# Shaping a nanobody against a response regulator domain

The target is a response regulatory domain-containing protein from Novosphingobium.

Target sequence: MSERKRVLVVDDEMLVAMMLEDMLDDLGYQVVGPAASLKQAMDLAQSEALDCAILDLNLGQGVVSTPVAELLRERGVPFLLATGYGASAETDRLGHAGLLGKPFSTSDVENALKATLG

Its site is mostly helical, mixing hydrophobic Leu38, Met42, Pro67, Leu71 and Leu94 with charged residues such as Glu70, Arg73, Glu74 and Arg93.

Starting nanobody: QVQLVESGGGLVQPGGSLRLSCVASGFTDDDYMMNWFRQAPGKEREFVAGVFSDIDFLYYADSVKGRFTVSRDDAKNTVYLQMNSLKPEDTGVYYCKRFDVLTLEDLWGQGTQVTVSS

Co-folded model of the target and the binder:
């Protein structure tokens, strides 16, 4: 029996999180979360079996998801950064597997996940 | 000058306990992740345990859960690793690493030797 790959979604914007959930389901992935808060995201990143994650760096109110990225890096889980801006040398320090530029299509998500997961 | 200094390593019998300290100096930012790693001879460094300071979030490698505990003393700028029920496979040099959640930079300490042997 083939198991769906498990993808953590971290984004505080409800519409984006719902859209990613729909896109990932259509692409055959299992969504973990989505998590809108840093605490929930950290809990899931520690406790869940994950194949990868998609993280929005900005969680609102000055909160960043970089602690989630660091935890995933230490646990060997690859992750994509969903961002409204292009790559920077600073975000490269996180060891992300790629960027997902906002706004993104289902095809953008599919290509990024295939590049990450093989 | 920023630096991390580990201490508290030593020789202990199986089943014994040690407490490691990681003292941070020269830092002005209170938002950090402090991670403990260990490296046995001829092996790669492996993650052991850590803390994200902002929300006091503790996380552990599966091999040490229930035996090791991370704690903090902010007044001393110190993070501790309490190691109980030590096993020979816990032998190695233990390092602390500070990850700055905003600049995304890593800083490593010099390490402290832990030897678990009868």
């Amino acid at each position: 029996m083939s198991e769906r790959k498990r993808v953590l979604v971290v984004d505080d914007e409800m519409l984006v999180a719902m859209m990613l959930e729909d896109m990932l389901d259509d692409l055959g992935y299992q969504v973990v979360g989505p998590a809108a808060s840093l605490k929930q995201a950290m809990d899931l990143a520690q406790s869940e079996a994950l194949d990868c994650a998609i993280l929005d760096l900005n969680l609102g109110q000055g909160v960043v998801s970089t602690p989630v990225a660091e935890l995933l890096r230490e646990r060997g889980v690859p992750f994509l950064l969903a961002t409204g801006y292009g790559a920077s040398a600073e975000t490269d320090r996180l060891g992300h597997a790629g960027l997902l530029g906002k706004p993104f299509s289902t095809s953008d998500v599919e290509n990024a996940l295939k590049a990450t997961l093989g | 000058q920023v630096q991390l200094v580990e201490s508290g390593g030593g020789l202990v019998q199986p089943g014994g306990s040690l407490r490691l300290s990681c003292v941070a100096s020269g830092f002005t930012d209170d938002d950090y992740m402090m991670n403990w790693f260990r490296q046995a001879p001829g092996k790669e460094r492996e993650f052991v345990a850590g803390v994200f300071s902002d929300i006091d979030f503790l996380y552990y490698a599966d091999s040490v859960k229930g035996r090791f505990t991370v704690s903090r003393d902010d007044a001393k700028n110190t993070v501790y690793l309490q190691m109980n029920s030590l096993k020979p496979e816990d032998t190695g040099v233990y390092y602390c690493k500070r990850f700055d959640v905003l600049t995304l930079e890593d800083l490593w300490g010099q390490g402290t030797q832990v030897t678990v042997s009868s």

Numbering is sequential along each chain and follows no antibody scheme. All structures are computed, and every verdict rests on a predicted score, with no affinity measured. Each trial mutates the binder and is compared with the reference, the best design so far.

## Trial 1

Problem: What happens with lysine in place of Ile55, threonine in place of Tyr59, serine in place of Lys97 and phenylalanine in place of Leu104?

Solution: Predicted binding is far weaker, with no reliable pose. Binder Lys97 forms salt bridges with target Glu70 and Glu74, which serine cannot do. That loss may matter, but the mutations are not separated.

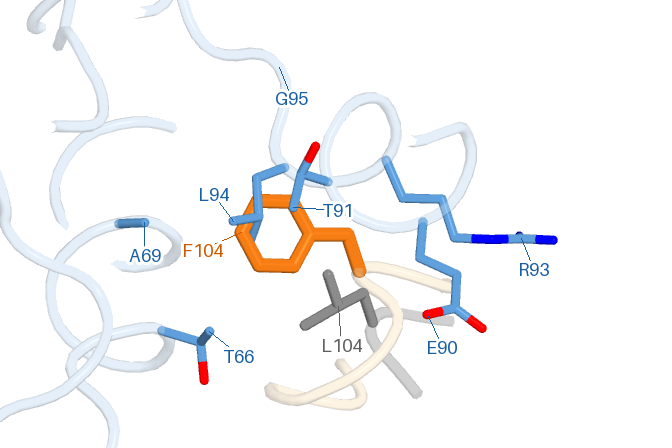
Phenylalanine (orange) in place of Leu104 (gray), overlaid on the reference pose near target Thr66, Arg93 and Leu94 (blue). Each close-up shows one of several predicted models, with close polar atoms joined by dashes; some don't hold up in repeat predictions, and the text doesn't count them.

## Trial 2

Problem: How does valine in place of Leu104, in CDR3, fare?

Solution: Computed binding goes up, making this the reference. Valine keeps target Arg93 and Leu94, trades Thr66 for Glu90, and adds a backbone hydrogen bond to Arg93. Binder Phe99 picks up target Thr66. The shorter side chain may let the loop settle closer.

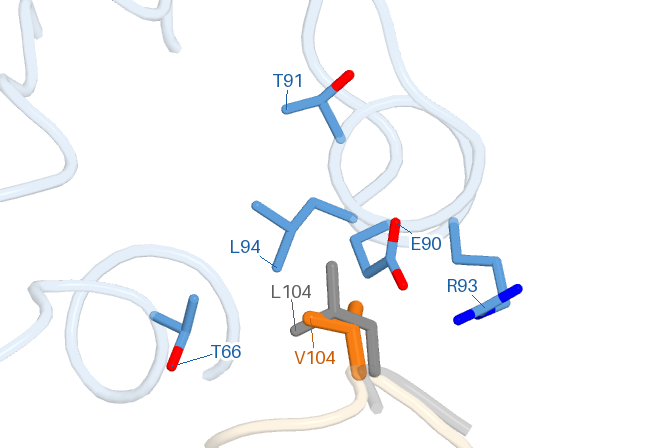
Valine in place of Leu104, near target Glu90, Arg93 and Leu94.

## Trial 3

Problem: What about tryptophan in place of Tyr59, asparagine in place of Glu105, and isoleucine in place of both Val104 and Asp106?

Solution: This variant is far inferior by the score. Positions 59 and 104 gain packing, but binder residues 105 and 106 lose their respective salt bridges to target Arg93 and Arg73. Binder Asn35 also loses its hydrogen bond to target Glu70. These polar losses probably outweigh the gains.

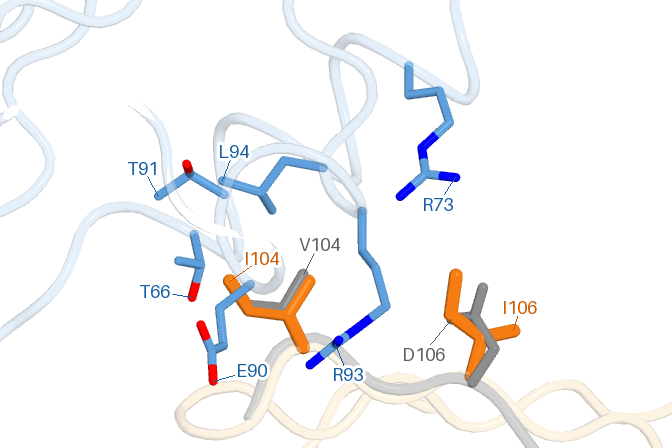
Isoleucine in place of Val104 and Asp106, near target Arg73 and Arg93.

## Trial 4

Problem: What follows from tyrosine in place of Phe57, asparagine in place of both Tyr59 and Phe99, and methionine in place of Glu105?

Solution: Computed binding goes down sharply, leaving the pose uncertain. The binder gives up rings that rest against target Leu71 and Leu94, along with the charge pairing with target Arg93. Any of these could contribute.

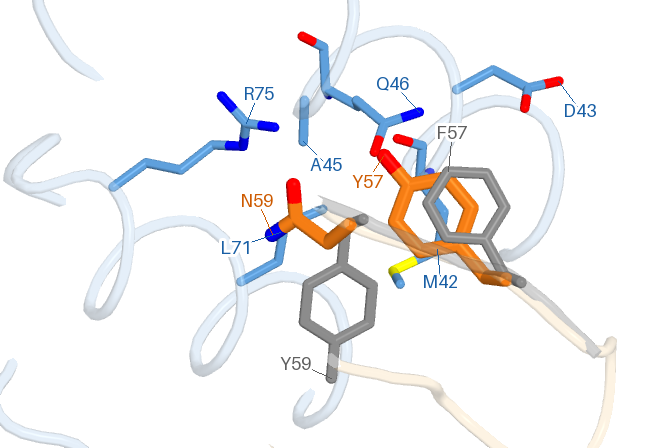
Tyrosine in place of Phe57 and asparagine in place of Tyr59, overlaid on the reference pose near target Met42 and Leu71.

## Trial 5

Problem: What does histidine in place of Phe57, in CDR2, do?

Solution: It is predicted to weaken binding. Histidine keeps target Met42 and Asp43, even hydrogen bonding to the latter, but loses Gln46. A polar ring may be a poorer neighbor for that hydrophobic methionine.

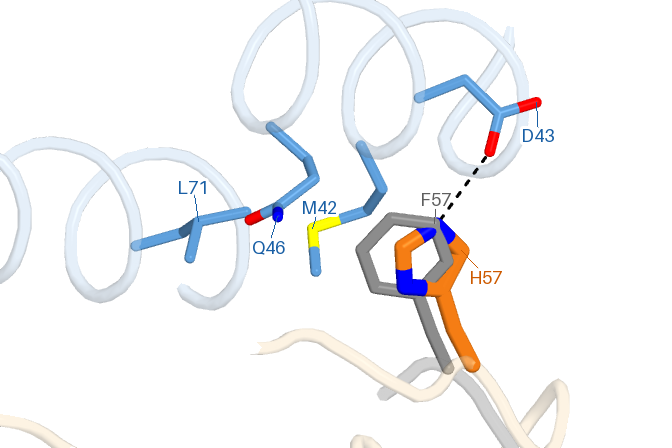
Histidine in place of Phe57, near target Met42, Asp43 and Gln46.

## Trial 6

Problem: What happens with threonine in place of Phe57, glutamate in place of Phe99, and phenylalanine in place of both Tyr59 and Glu105?

Solution: Predicted binding is much weaker, and no dependable pose emerges. Binder Phe99 lies against target Glu70 and Leu94, so glutamate there might meet both a like charge and a nonpolar surface. The other mutations could also hurt.

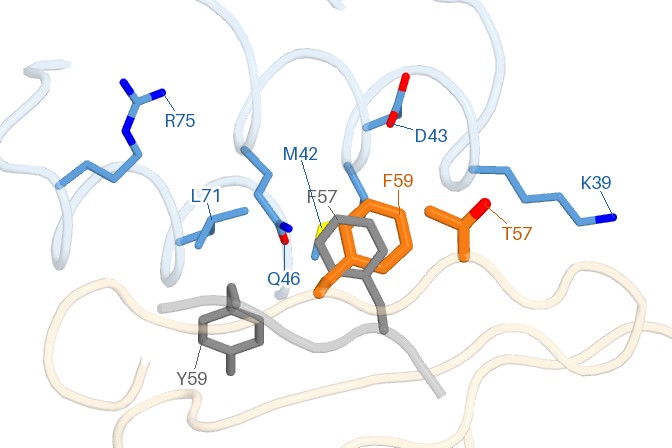
Phenylalanine in place of Tyr59 and threonine in place of Phe57, near target Met42 and Leu71.

## Trial 7

Problem: How about proline in place of Phe52, valine in place of Ile55, isoleucine in place of Phe57 and alanine in place of Val104?

Solution: Computed binding drops steeply, and the pose shifts. Position 52 loses target Leu38, Met42 and Pro67, position 57 moves to target Lys39, and position 104 loses its backbone hydrogen bond. Shrinking all these side chains plausibly leaves the interface underfilled.

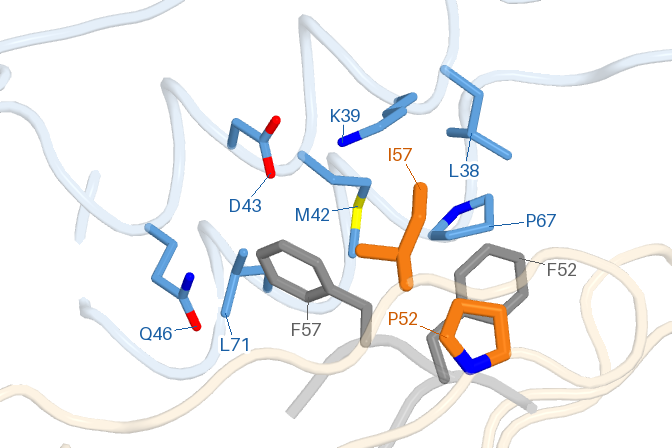
Isoleucine in place of Phe57 and proline in place of Phe52, near target Leu38, Lys39 and Met42.

## Trial 8

Problem: What comes of phenylalanine in place of both Asn35 and Asp106, isoleucine in place of Phe52 and histidine in place of Tyr59?

Solution: The result is far inferior by the score and cannot be placed reliably. In the reference, binder Asn35 hydrogen bonds to target Glu70, and binder Asp106 pairs with target Arg73. Phenylalanine can do neither, which may explain part of the decline.

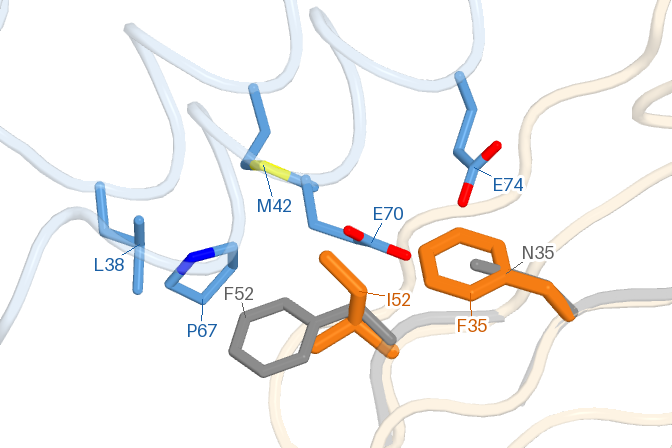
Isoleucine in place of Phe52 and phenylalanine in place of Asn35, overlaid on the reference pose near target Met42 and Glu70.

## Trial 9

Problem: How does isoleucine in place of Phe99, in CDR3, compare?

Solution: Predicted binding is weaker. Isoleucine keeps target Glu70 but loses Thr66 and Leu94. Binder Leu102 gains target Val64, yet other contacts vanish, including binder Lys97's salt bridge to target Glu74. Hydrophobicity without the ring's reach appears insufficient.

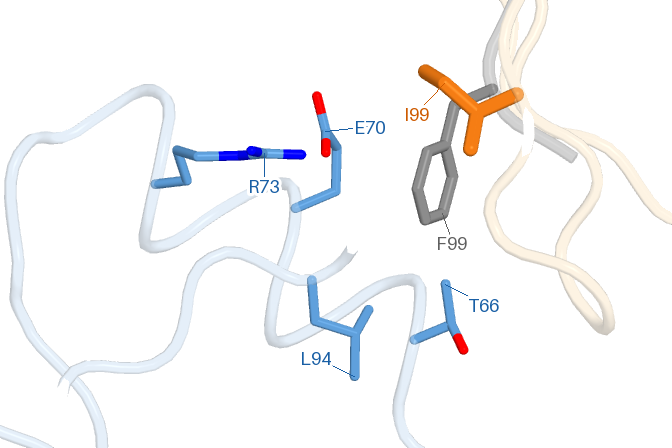
Isoleucine in place of Phe99, near target Thr66, Glu70 and Leu94.

## Trial 10

Problem: What about aspartate in place of both Asn35 and Glu105, with alanine in place of both Val101 and Thr103?

Solution: Together they are predicted to weaken binding greatly, with no trustworthy pose. Aspartate at 35 may repel target Glu70, while alanine at 101 offers less surface to target Pro67.

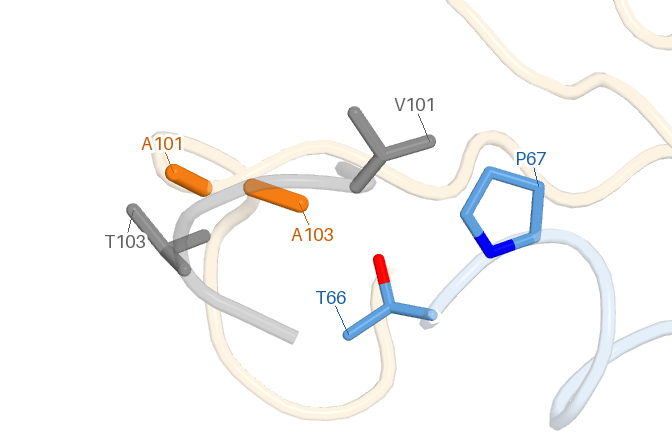
Alanine in place of Val101 and Thr103, overlaid on the reference pose near target Thr66 and Pro67.

## Trial 11

Problem: What follows from tyrosine in place of Phe52, asparagine in place of Ser53, leucine in place of Ile55 and threonine in place of Leu58?

Solution: This CDR2 variant is superior by the score and becomes the reference. Tyrosine preserves the ring's contacts, and leucine reaches target Leu38 as well as Lys39. Binder Thr58 grazes target Gln46, while binder Asn53 makes no lasting contact. Broader packing may help, though no single mutation can take the credit.

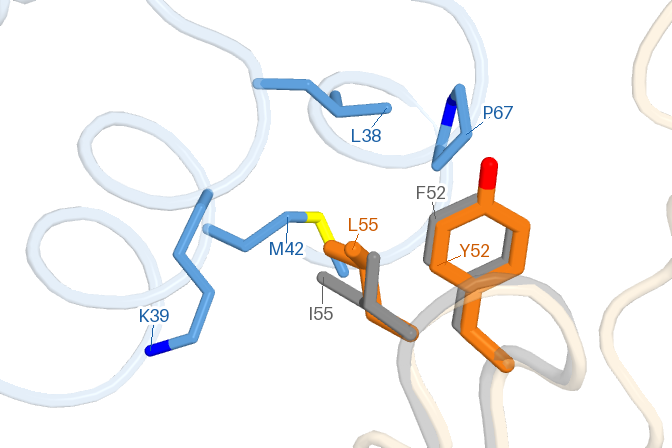
Tyrosine in place of Phe52 and leucine in place of Ile55, near target Leu38, Lys39 and Met42.

## Trial 12

Problem: What happens with serine in place of Asp29, isoleucine in place of Asp54, methionine in place of Phe57 and glutamate in place of Asp106?

Solution: Predicted binding is stronger, and all four mutations carry forward. Methionine keeps target Met42 and Asp43, glutamate still pairs with target Arg73, and positions 29 and 54 make no stable contact. Binder Leu55 gains target Met42, while binder Asn35 trades its bond to target Glu70 for packing against Glu74. These contacts do not clearly explain the gain.

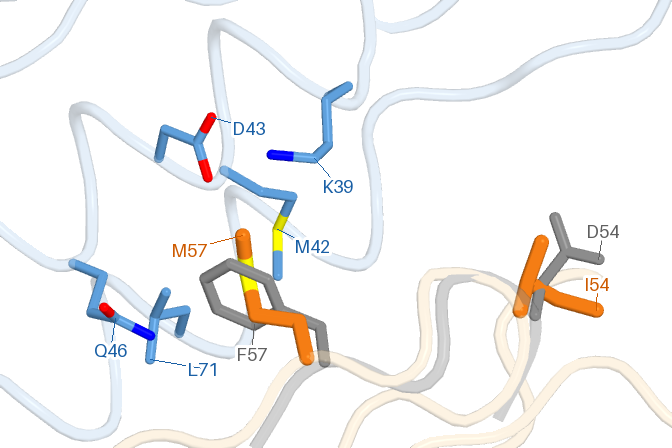
Methionine in place of Phe57 and isoleucine in place of Asp54, near target Met42 and Asp43.

## Trial 13

Problem: What does arginine in place of Tyr52 do?

Solution: Computed binding goes down markedly, and the pose is unresolved. Tyrosine covers target Leu38, Met42 and Pro67, a nonpolar patch that probably accommodates charge poorly.

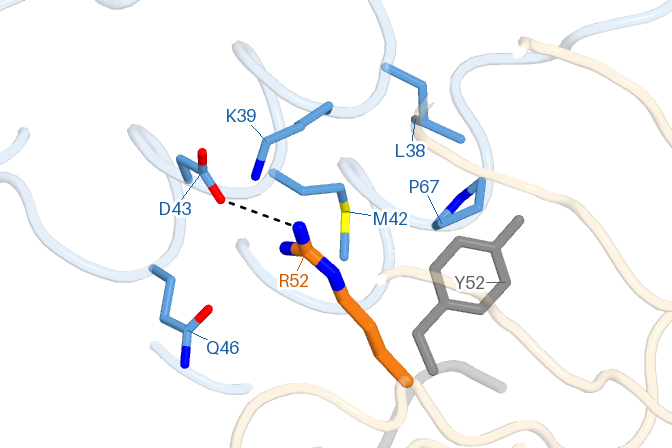
Arginine in place of Tyr52, near target Leu38, Met42 and Pro67.

## Trial 14

Problem: How does proline in place of Tyr52 fare?

Solution: It is far inferior by the score, with no reliable placement. Proline is probably too small to cover the same patch and may distort CDR2.

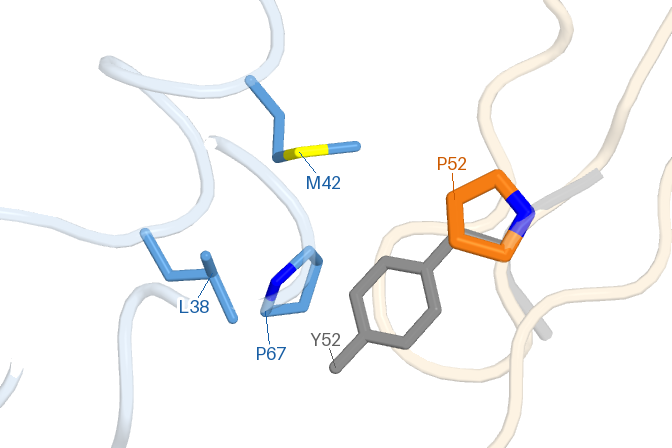
Proline in place of Tyr52, overlaid on the reference pose near target Leu38, Met42 and Pro67.

## Trial 15

Problem: What comes of proline in place of Phe99?

Solution: Predicted binding is much weaker, and the pose is uncertain. Proline probably cannot span target Thr66, Glu70 and Leu94 as the aromatic ring does, and it also constrains the backbone.

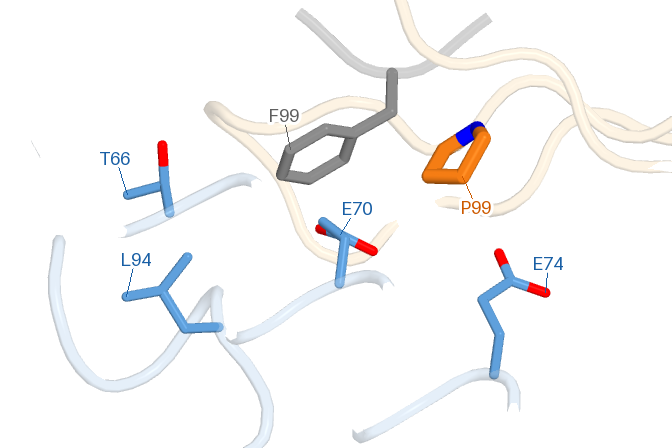
Proline in place of Phe99, near target Thr66, Glu70 and Leu94.

## Trial 16

Problem: How does tryptophan in place of Val101, in CDR3, compare?

Solution: Computed binding falls sharply, with no dependable pose. Valine touches target Pro67 while its backbone hydrogen bonds to target Thr66. A bulky indole may prevent that close approach.

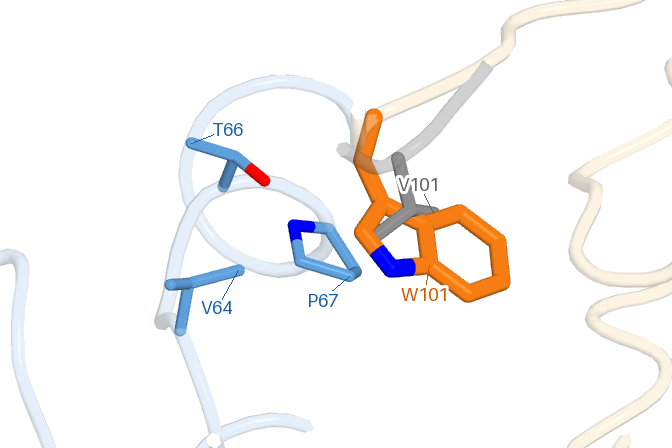
Tryptophan in place of Val101, near target Val64, Thr66 and Pro67.

## What this target wants

The best design comes from trial 12 and includes the mutations of trials 2 and 11. Its predicted binding is far stronger than the starting nanobody's, and its interface is modelled with confidence.

Final sequence: QVQLVESGGGLVQPGGSLRLSCVASGFTSDDYMMNWFRQAPGKEREFVAGVYNILDMTYYADSVKGRFTVSRDDAKNTVYLQMNSLKPEDTGVYYCKRFDVLTVEELWGQGTQVTVSS

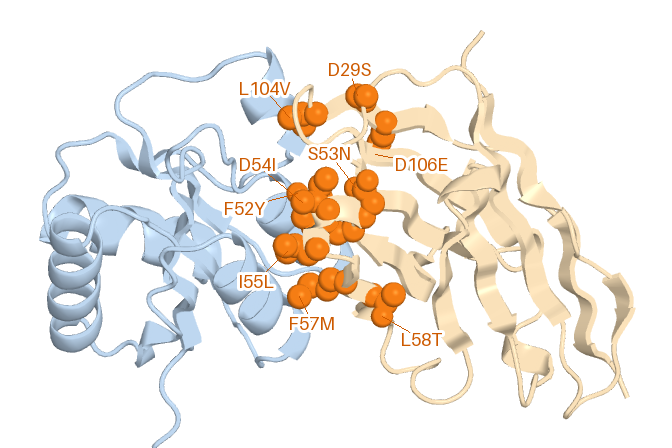
The final complex, with the target pale blue, the binder pale orange and mutated side chains as orange spheres.

The predictions favor aromatic rings at two binder positions: phenylalanine or tyrosine at 52, over target Leu38, Met42 and Pro67, and phenylalanine at 99, against target Thr66, Glu70 and Leu94. They also favor compact valines at 101 and 104, and nonpolar side chains at 55 and 57 beside target Met42.

On evidence from combined mutations only, they favor keeping binder Asn35 and Lys97 by the target's Glu70 and Glu74, binder Tyr59 against target Leu71, and an acid at 106 facing target Arg73. They disfavor arginine or proline at 52, histidine at 57, smaller side chains at 99 and great bulk at 101.